# A nanobody on the helices of a phasin-family protein

## The starting design and how it sits

The target is a phasin-family protein from the Rhizobium/Agrobacterium group, possibly one domain of a longer chain. Phasins are best known for coating the storage-polymer granules of bacteria.

Target sequence: MDWNNILTKQADTARRAVQSVPRILSHPALSFDQCTRLLTEITSTRFKLDMIQARIVAEGAPLSFTTVAAQLGQIWAELSNATAQRLKAFDEPIAA

The binder is a nanobody, numbered sequentially along the chain shown rather than by an antibody scheme.

Starting design: EVQLVESGGGQVETGGSLRLSCQASGSALSEYFVAWFRQRPGKEREFVATISSSGTRTTYGSSVKGRFTISRDNAKSTVYLQMNSLKPEDTAVYYCYAFRGTAHSWGQGTQVTVSS

The two are predicted to dock like this:
Amino acid sequence: MDWNNILTKQADTARRAVQSVPRILSHPALSFDQCTRLLTEITSTRFKLDMIQARIVAEGAPLSFTTVAAQLGQIWAELSNATAQRLKAFDEPIAA
Amino acid sequence: EVQLVESGGGQVETGGSLRLSCQASGSALSEYFVAWFRQRPGKEREFVATISSSGTRTTYGSSVKGRFTISRDNAKSTVYLQMNSLKPEDTAVYYCYAFRGTAHSWGQGTQVTVSS
Repeated sequence: MDWNNILTKQADTARRAVQSVPRILSHPALSFDQCTRLLTEITSTRFKLDMIQARIVAEGAPLSFTTVAAQLGQIWAELSNATAQRLKAFDEPIAA
Repeated sequence: EVQLVESGGGQVETGGSLRLSCQASGSALSEYFVAWFRQRPGKEREFVATISSSGTRTTYGSSVKGRFTISRDNAKSTVYLQMNSLKPEDTAVYYCYAFRGTAHSWGQGTQVTVSS
């Protein structure tokens, strides 16, 4: 596996998400369905990075690759947290 | 740390029904976003359904909408997935996923096999 190339593509994706996710979450017309779809995409990406990290270890590749994968995972964990907090706001009662 | 255990999987004929359960221990589910995912043979995990912490809002994947119903009983720290009108393409390992802040947890999975 070319782990440099794989992780570079993951870093590019994370960089784009760091810019786009906060904008999506701040949109006043954001719906519960749209926010859930965003969370499912983030969750799928977190799972993908977990599998990448496990494969790096299983193949005996340099452990520095796991450090990069973990740093990327932390970015997605933060985006996941922000999205989840926005989802909880849909559960808050709003006086009519 | 929350620990999730799925149950209720098994073998069923096309058109049949199953009810999956996801029970939490170590923490109450009432503050968690909870979803079901599944992994079909040779595929990546895919979204099935999610339910808000209060239970008042739900979302479904397009392939299961109208056939599956997610629900929760916060007093029992349990989330359910009622699966009706099952098809062979619903054959998968079904995973419960709970999320709060940066902490998240997957269950071990429960196998659902739909025979023709």

Nothing here was measured in a laboratory: the structures, and every statement about binding, are computational predictions.

In the starting model, the nanobody lay across helices of the target. CDR2 worked one patch: the binder's S52 and S54 hydrogen-bonded to the target's D91, R57 lay against F32 and F90, and T59 hydrogen-bonded to D33. CDR1 put F33 against the target's L39 and L87. CDR3 covered another patch, with Y97 on T43, F99 on S80, N81 and A84, and H104 on R46. Framework residues F37, R45, F47 and W106 added contacts around T40, T43 and F47 of the target.

Each variant was built from the best design so far, and its substitutions were kept only if the prediction improved. It is worth guessing each result before reading on.

## The R46 and D91 contacts

We began in CDR3 with H104Q. The binder's H104 hydrogen-bonded to the target's R46 and rested against it. Predicted binding strength for the H104Q variant seemed higher than for the starting design, so Q104 was carried forward. The model kept Q104 against R46 but lost the hydrogen bond, so the contacts alone don't explain the gain. One possible reason is that glutamine is always neutral, whereas histidine can carry a positive charge, unwelcome beside arginine.

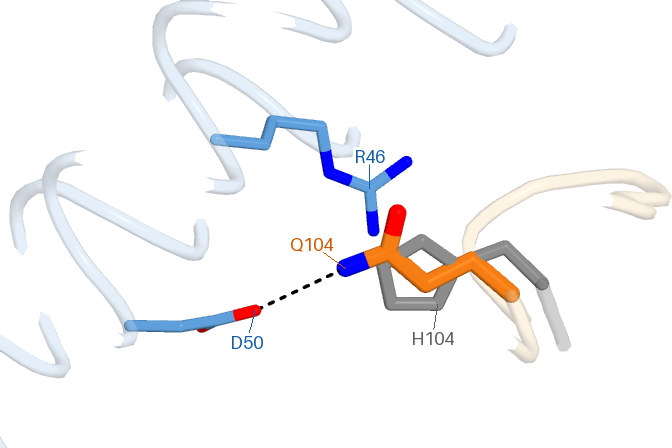
Close-up of H104Q, with the old side chain in gray, the new one in orange and the target's R46 and D50 in blue. The close-ups each come from a single predicted structure, whose polar contacts are dashed; the text follows the consensus of the predictions, so the two can differ.

Next came S52Y in CDR2, where the binder's S52 hydrogen-bonded to the target's D91. If S52Y were tested, it should come out behind the best design so far, so S52 stayed. The tyrosine lay against L87 instead, and the hydrogen bond to D91 was gone. Greasy contact probably did not repay the loss of a polar partner for an acidic residue.

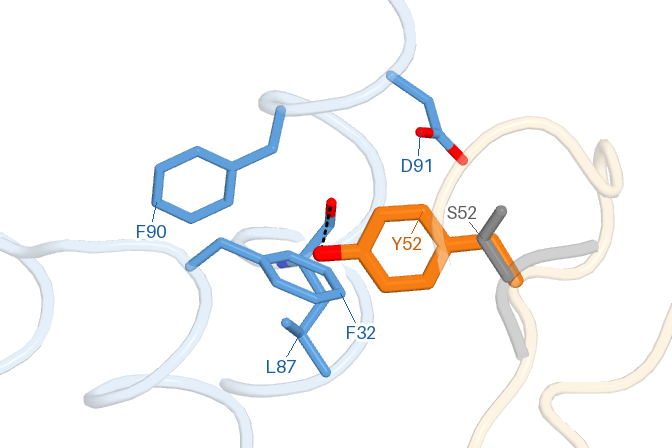
Close-up of S52Y beside the target's F32, L87, F90 and D91.

The third variant returned to CDR3 with Q104K, replacing the glutamine that rested on the target's R46. Predicted affinity for the Q104K variant went down, and Q104 was retained. The lysine still touched R46 and formed a salt bridge with the target's D50, but it also set one positive charge near another. That repulsion probably outweighed the new attraction.

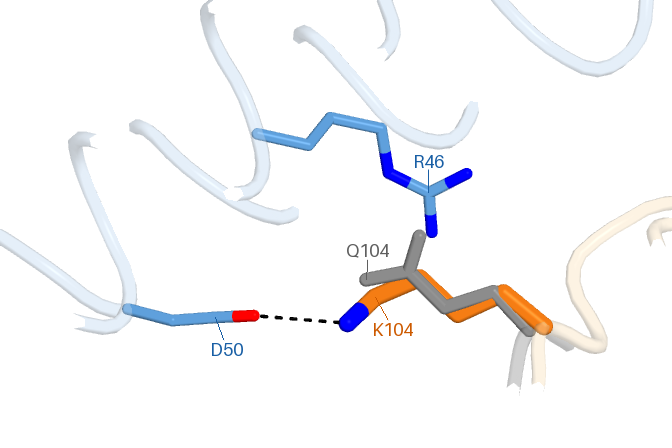
Close-up of Q104K beside the target's R46 and D50.

## CDR1 and the middle of CDR3

F33I changed the CDR1 phenylalanine that sat against the target's L39 and L87. In our computational screen, F33I was predicted to weaken binding, and F33 stayed. The isoleucine reached L87 but no longer L39, and the binder's T59 lost its hydrogen bond to D33. A smaller side chain likely covered less of this greasy surface.

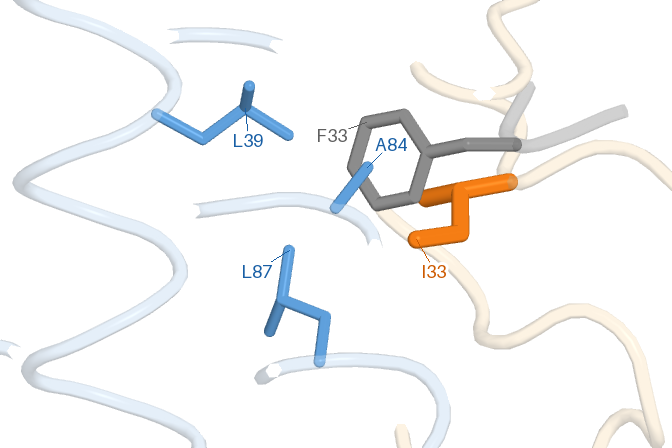
Close-up of F33I beside the target's L39, A84 and L87.

The next variant paired T58H in CDR2 with Y97W in CDR3. The binder's T58 had only slight contact with the target's F32, while Y97 lay against T43. Predicted binding strength for the T58H and Y97W variant seemed much lower than for the best design so far, and neither substitution was kept. The model gave no reliable placement for either new side chain, so no contact-based reason can be offered. Nor can the drop be assigned to one of the two.

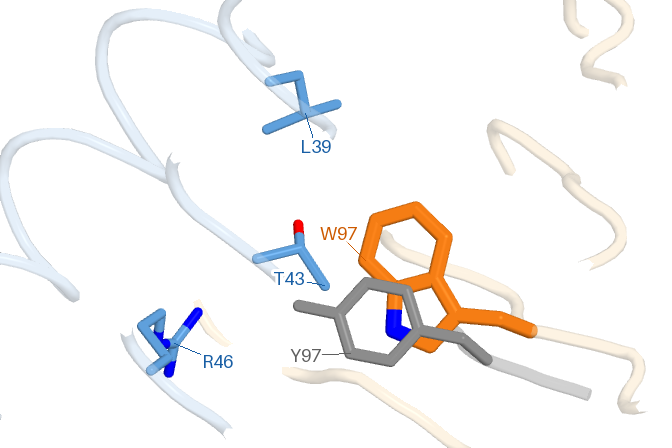
Close-up of Y97W beside the target's L39, T43 and R46.

## CDR2 along F32, D33 and D91

S52G took away the side chain that hydrogen-bonded to the target's D91. If S52G were tested, it should come out far behind the best design so far, so S52 remained. The new interface was not modelled with confidence. Still, glycine has no side chain with which to replace serine's polar contact, a likely part of the problem.

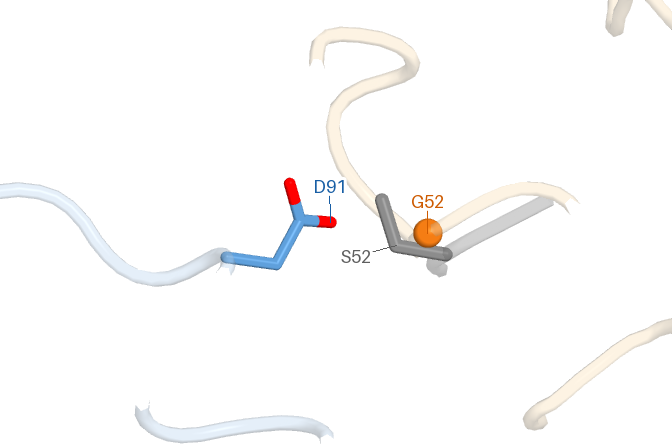
Close-up of S52G beside the target's D91.

T59G made a similar cut further along CDR2, where the binder's T59 hydrogen-bonded to the target's D33 and lay against T36. Predicted affinity for the T59G variant went down, and T59 was kept. Glycine left only marginal contact with F32 and D33. T50 picked up F32, but Q104 lost its contact with R46. Losing the threonine side chain, with its polar and nonpolar parts, is the likely reason.

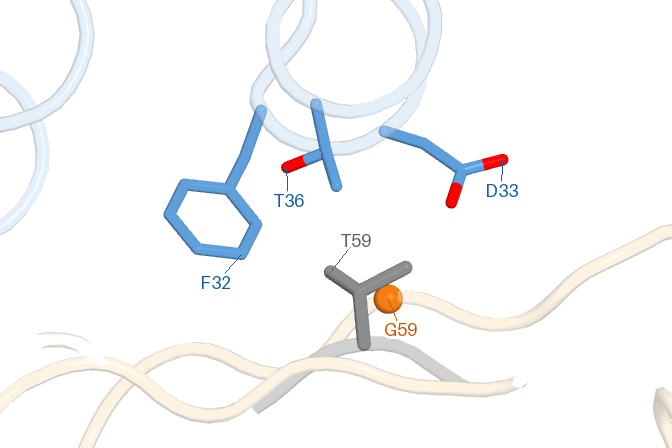
Close-up of T59G beside the target's F32, D33 and T36.

T59N tried a larger polar residue at the same place, again replacing the threonine that touched D33 and T36. In our computational screen, T59N was predicted to leave binding about unchanged, so it was not carried forward. Asparagine touched the target's F32, D33 and T36 and hydrogen-bonded to T36 rather than D33. The binder's T56 lost a hydrogen bond to D91. Another polar side chain could apparently fill this role, with gains and losses roughly cancelling.

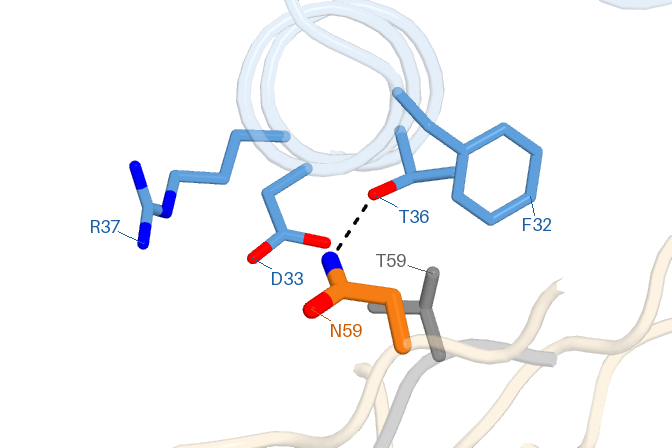
Close-up of T59N beside the target's F32, D33, T36 and R37.

S53L replaced a serine that made only slight contact with the target's D91. Predicted binding strength for the S53L variant seemed higher than for the best design so far, and L53 was carried forward. The leucine lay along K88, while its backbone hydrogen-bonded to D91. F33 gained contact with A84 and S54 with D91, though T56 lost its hydrogen bond to D91. Leucine probably helped by covering the greasy part of the lysine side chain.

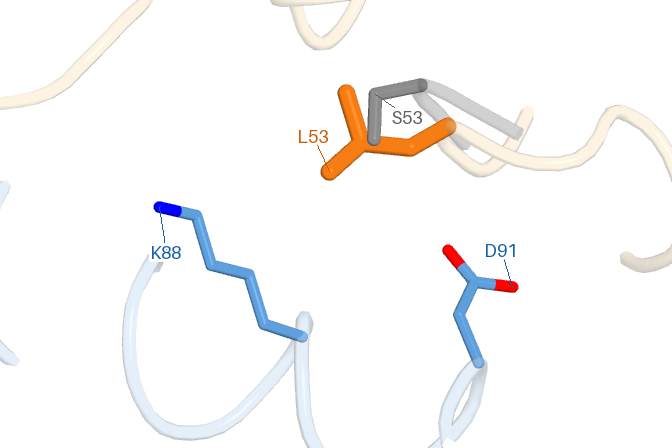
Close-up of S53L beside the target's K88 and D91.

R57Y swapped an arginine that lay against the target's F32 and F90 and hydrogen-bonded to the backbone of F90. If R57Y were tested, it should come out about level with the best design so far, so R57 stayed. Tyrosine kept both phenylalanine contacts but lost the hydrogen bond. Aromatic contact may have made up for it, helped by small gains at the binder's F47, T50 and T59.

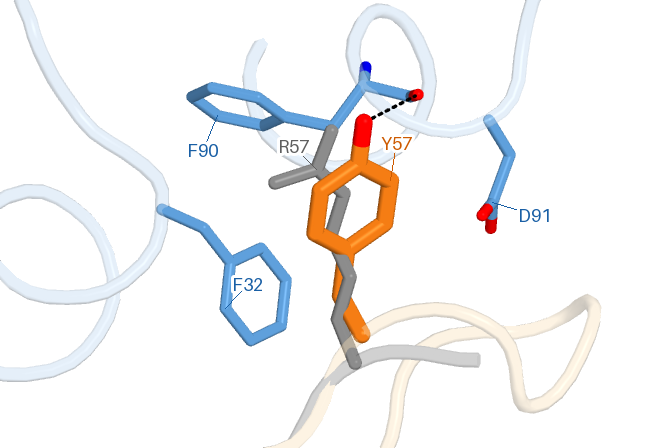
Close-up of R57Y beside the target's F32, F90 and D91.

A double variant combined L53S with G55S. The binder's L53 touched the target's K88 and made a backbone hydrogen bond to D91; G55 had no steady contact. Predicted affinity for the L53S and G55S variant went down, and L53 and G55 were retained. S53 kept the backbone hydrogen bond but lost K88, and S55 gained no steady contact. The earlier S53L variant had already isolated the benefit of leucine over serine, so reversing it probably accounts for some of the loss; the effect of G55S alone is unknown.

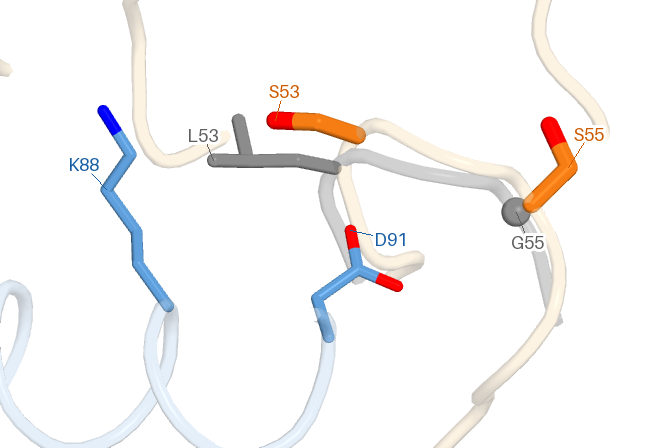
Close-up of L53S and G55S beside the target's K88 and D91.

T56S trimmed a threonine that made only slight contact with the target's D91. In our computational screen, T56S was predicted to leave binding about unchanged, and T56 stayed. The serine gained a hydrogen bond to D91, yet this brought no clear benefit. D91 already had several polar partners on the binder, so another may have added little.

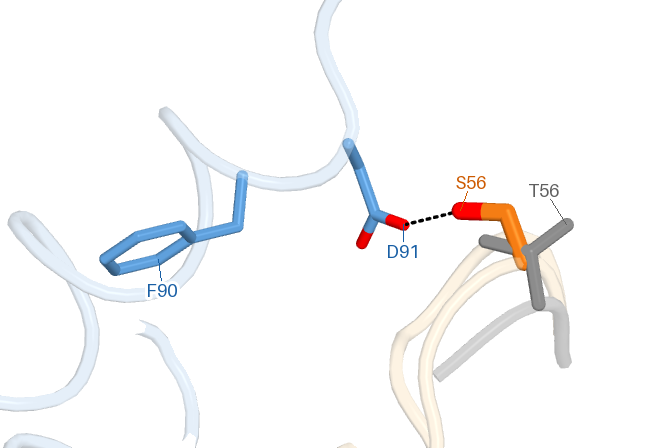
Close-up of T56S beside the target's F90 and D91.

S54F came together with R57K. The binder's S54 held the target's D91 through both backbone and side-chain contacts, while R57 touched F32 and F90 and hydrogen-bonded to the backbone of F90. Predicted binding strength for the S54F and R57K variant seemed lower than for the best design so far, and neither was kept. F54 reached E92 and P93 and kept its backbone hydrogen bond to D91, but lost the other one. K57 kept F32 and lost both links to F90. Either loss could matter, and this pair cannot separate them.

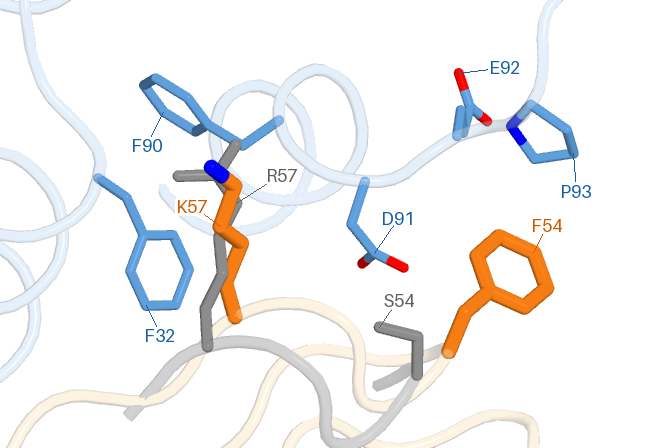
Close-up of S54F and R57K beside the target's F32, F90, D91, E92 and P93.

L53T tested another residue where leucine lay along the target's K88. If L53T were tested, it should come out behind the best design so far, so L53 remained. Threonine made only slight contact with D91 and none with K88, and F33 lost A84. T56 regained its hydrogen bond to D91, without rescuing the prediction. The shorter, more polar side chain probably offered too little cover for K88.

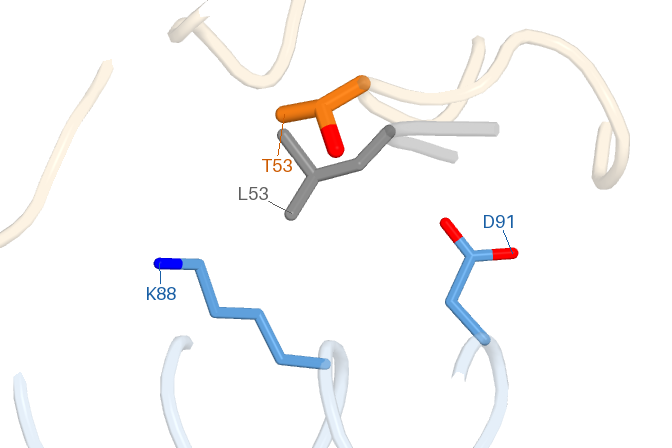
Close-up of L53T beside the target's K88 and D91.

S52G was then tried again, now with L53 present. Here the binder's S52 touched the target's F32 as well as hydrogen-bonding to D91. Predicted affinity for the S52G variant went down, and S52 was retained. Glycine kept only traces of contact with F32 and D91, F33 lost A84, and S54 lost part of its hold on D91. The missing polar side chain again seems the simplest explanation.

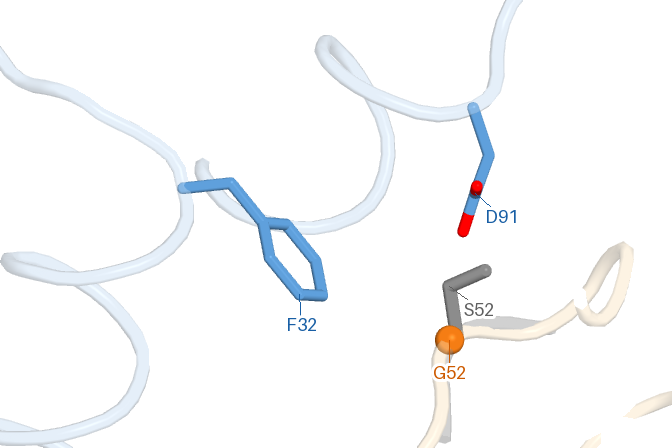
Close-up of S52G beside the target's F32 and D91.

## CDR3 over L39 and T43, and CDR1 nearby

Y97H and F99I were made together in CDR3. The binder's Y97 lay against the target's T43, and F99 against L39, S80 and A84. In our computational screen, Y97H with F99I was predicted to strengthen binding, and both were carried forward. H97 stayed on T43, while I99 kept only L39. With fewer contacts than before, the model does not explain the improvement, and the pair does not show which substitution helped.

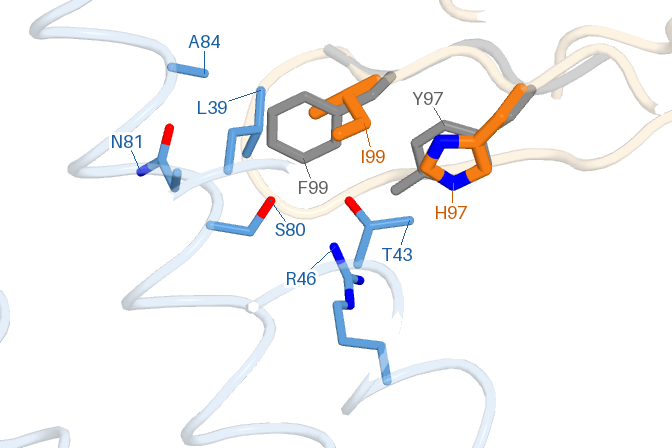
Close-up of Y97H and F99I beside the target's L39, T43, R46, S80, N81 and A84.

E31Q removed a negative charge from CDR1, at a residue with no steady contact with the target. Predicted binding strength for the E31Q variant seemed about level with the best design so far, so E31 stayed. Q31 made no steady contact either, which fits the small effect.

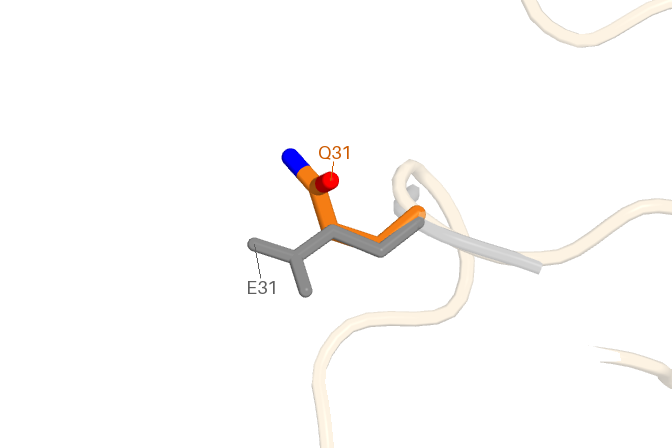
Close-up of E31Q, with no target residue close enough to be drawn.

I99W enlarged the CDR3 residue that touched the target's L39. If I99W were tested, it should come out far behind the best design so far, and I99 was kept. The tryptophan still reached L39 and added contact and a hydrogen bond with T43. Those extra contacts do not explain the drop; the bulk of tryptophan may simply have suited this spot poorly.

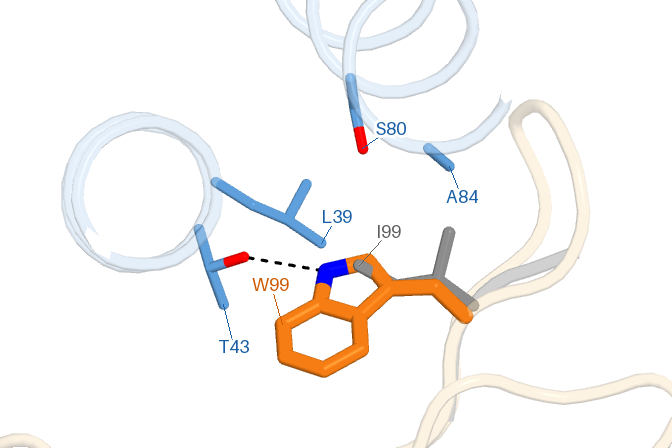
Close-up of I99W beside the target's L39, T43, S80 and A84.

## CDR2 between F90 and K88

L53I was paired with R57Y. The binder's L53 touched the target's K88 and hydrogen-bonded to D91 through its backbone, while R57 lay on F32 and F90 and hydrogen-bonded to the backbone of F90. Predicted affinity for the L53I and R57Y variant went down, and neither was kept. I53 preserved both of leucine's contacts; Y57 kept the phenylalanines but lost the hydrogen bond. R57Y alone had looked about level, but in a design with a different CDR3, so the blame stays unassigned.

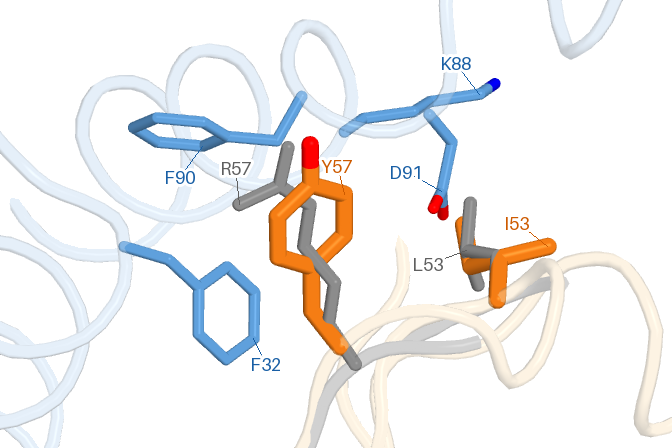
Close-up of L53I and R57Y beside the target's F32, K88, F90 and D91.

## The assembled interface

The best design overall carried H104Q, S53L, Y97H and F99I, and its predicted binding was far stronger than that of the starting design.

Final design: EVQLVESGGGQVETGGSLRLSCQASGSALSEYFVAWFRQRPGKEREFVATISLSGTRTTYGSSVKGRFTISRDNAKSTVYLQMNSLKPEDTAVYYCHAIRGTAQSWGQGTQVTVSS

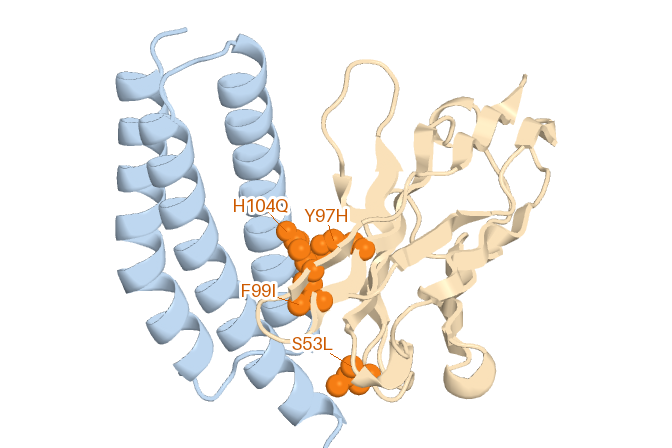
The whole final complex, with the target in pale blue, the binder in pale orange and the side chains that differ from the start as orange spheres.

## What this target wants from a binder

The predictions favored a CDR2 that met the target's acidic D91 with small polar groups. Serine at 52 was the clearest case: tyrosine and glycine both looked worse. Position 59 favored a polar side chain that could reach D33 or T36; threonine and asparagine looked alike, and glycine looked worse.

Between these polar contacts, the predictions favored greasy cover. Leucine at 53 suited K88 better than serine or threonine did, while isoleucine was tried only alongside another change. Phenylalanine at 33 was preferred to isoleucine against L39 and L87. At 57, arginine and tyrosine looked interchangeable when swapped alone, both resting on F32 and F90.

In CDR3, neutral glutamine at 104 was favored beside R46 over histidine and lysine. Histidine at 97 with isoleucine at 99 was favored as a pair, with the credit unshared.

The things to avoid, on these predictions, were added positive charge near R46, glycine at 52 or 59, and tryptophan at 99. A longer list of contacts was not a reliable guide to a better design.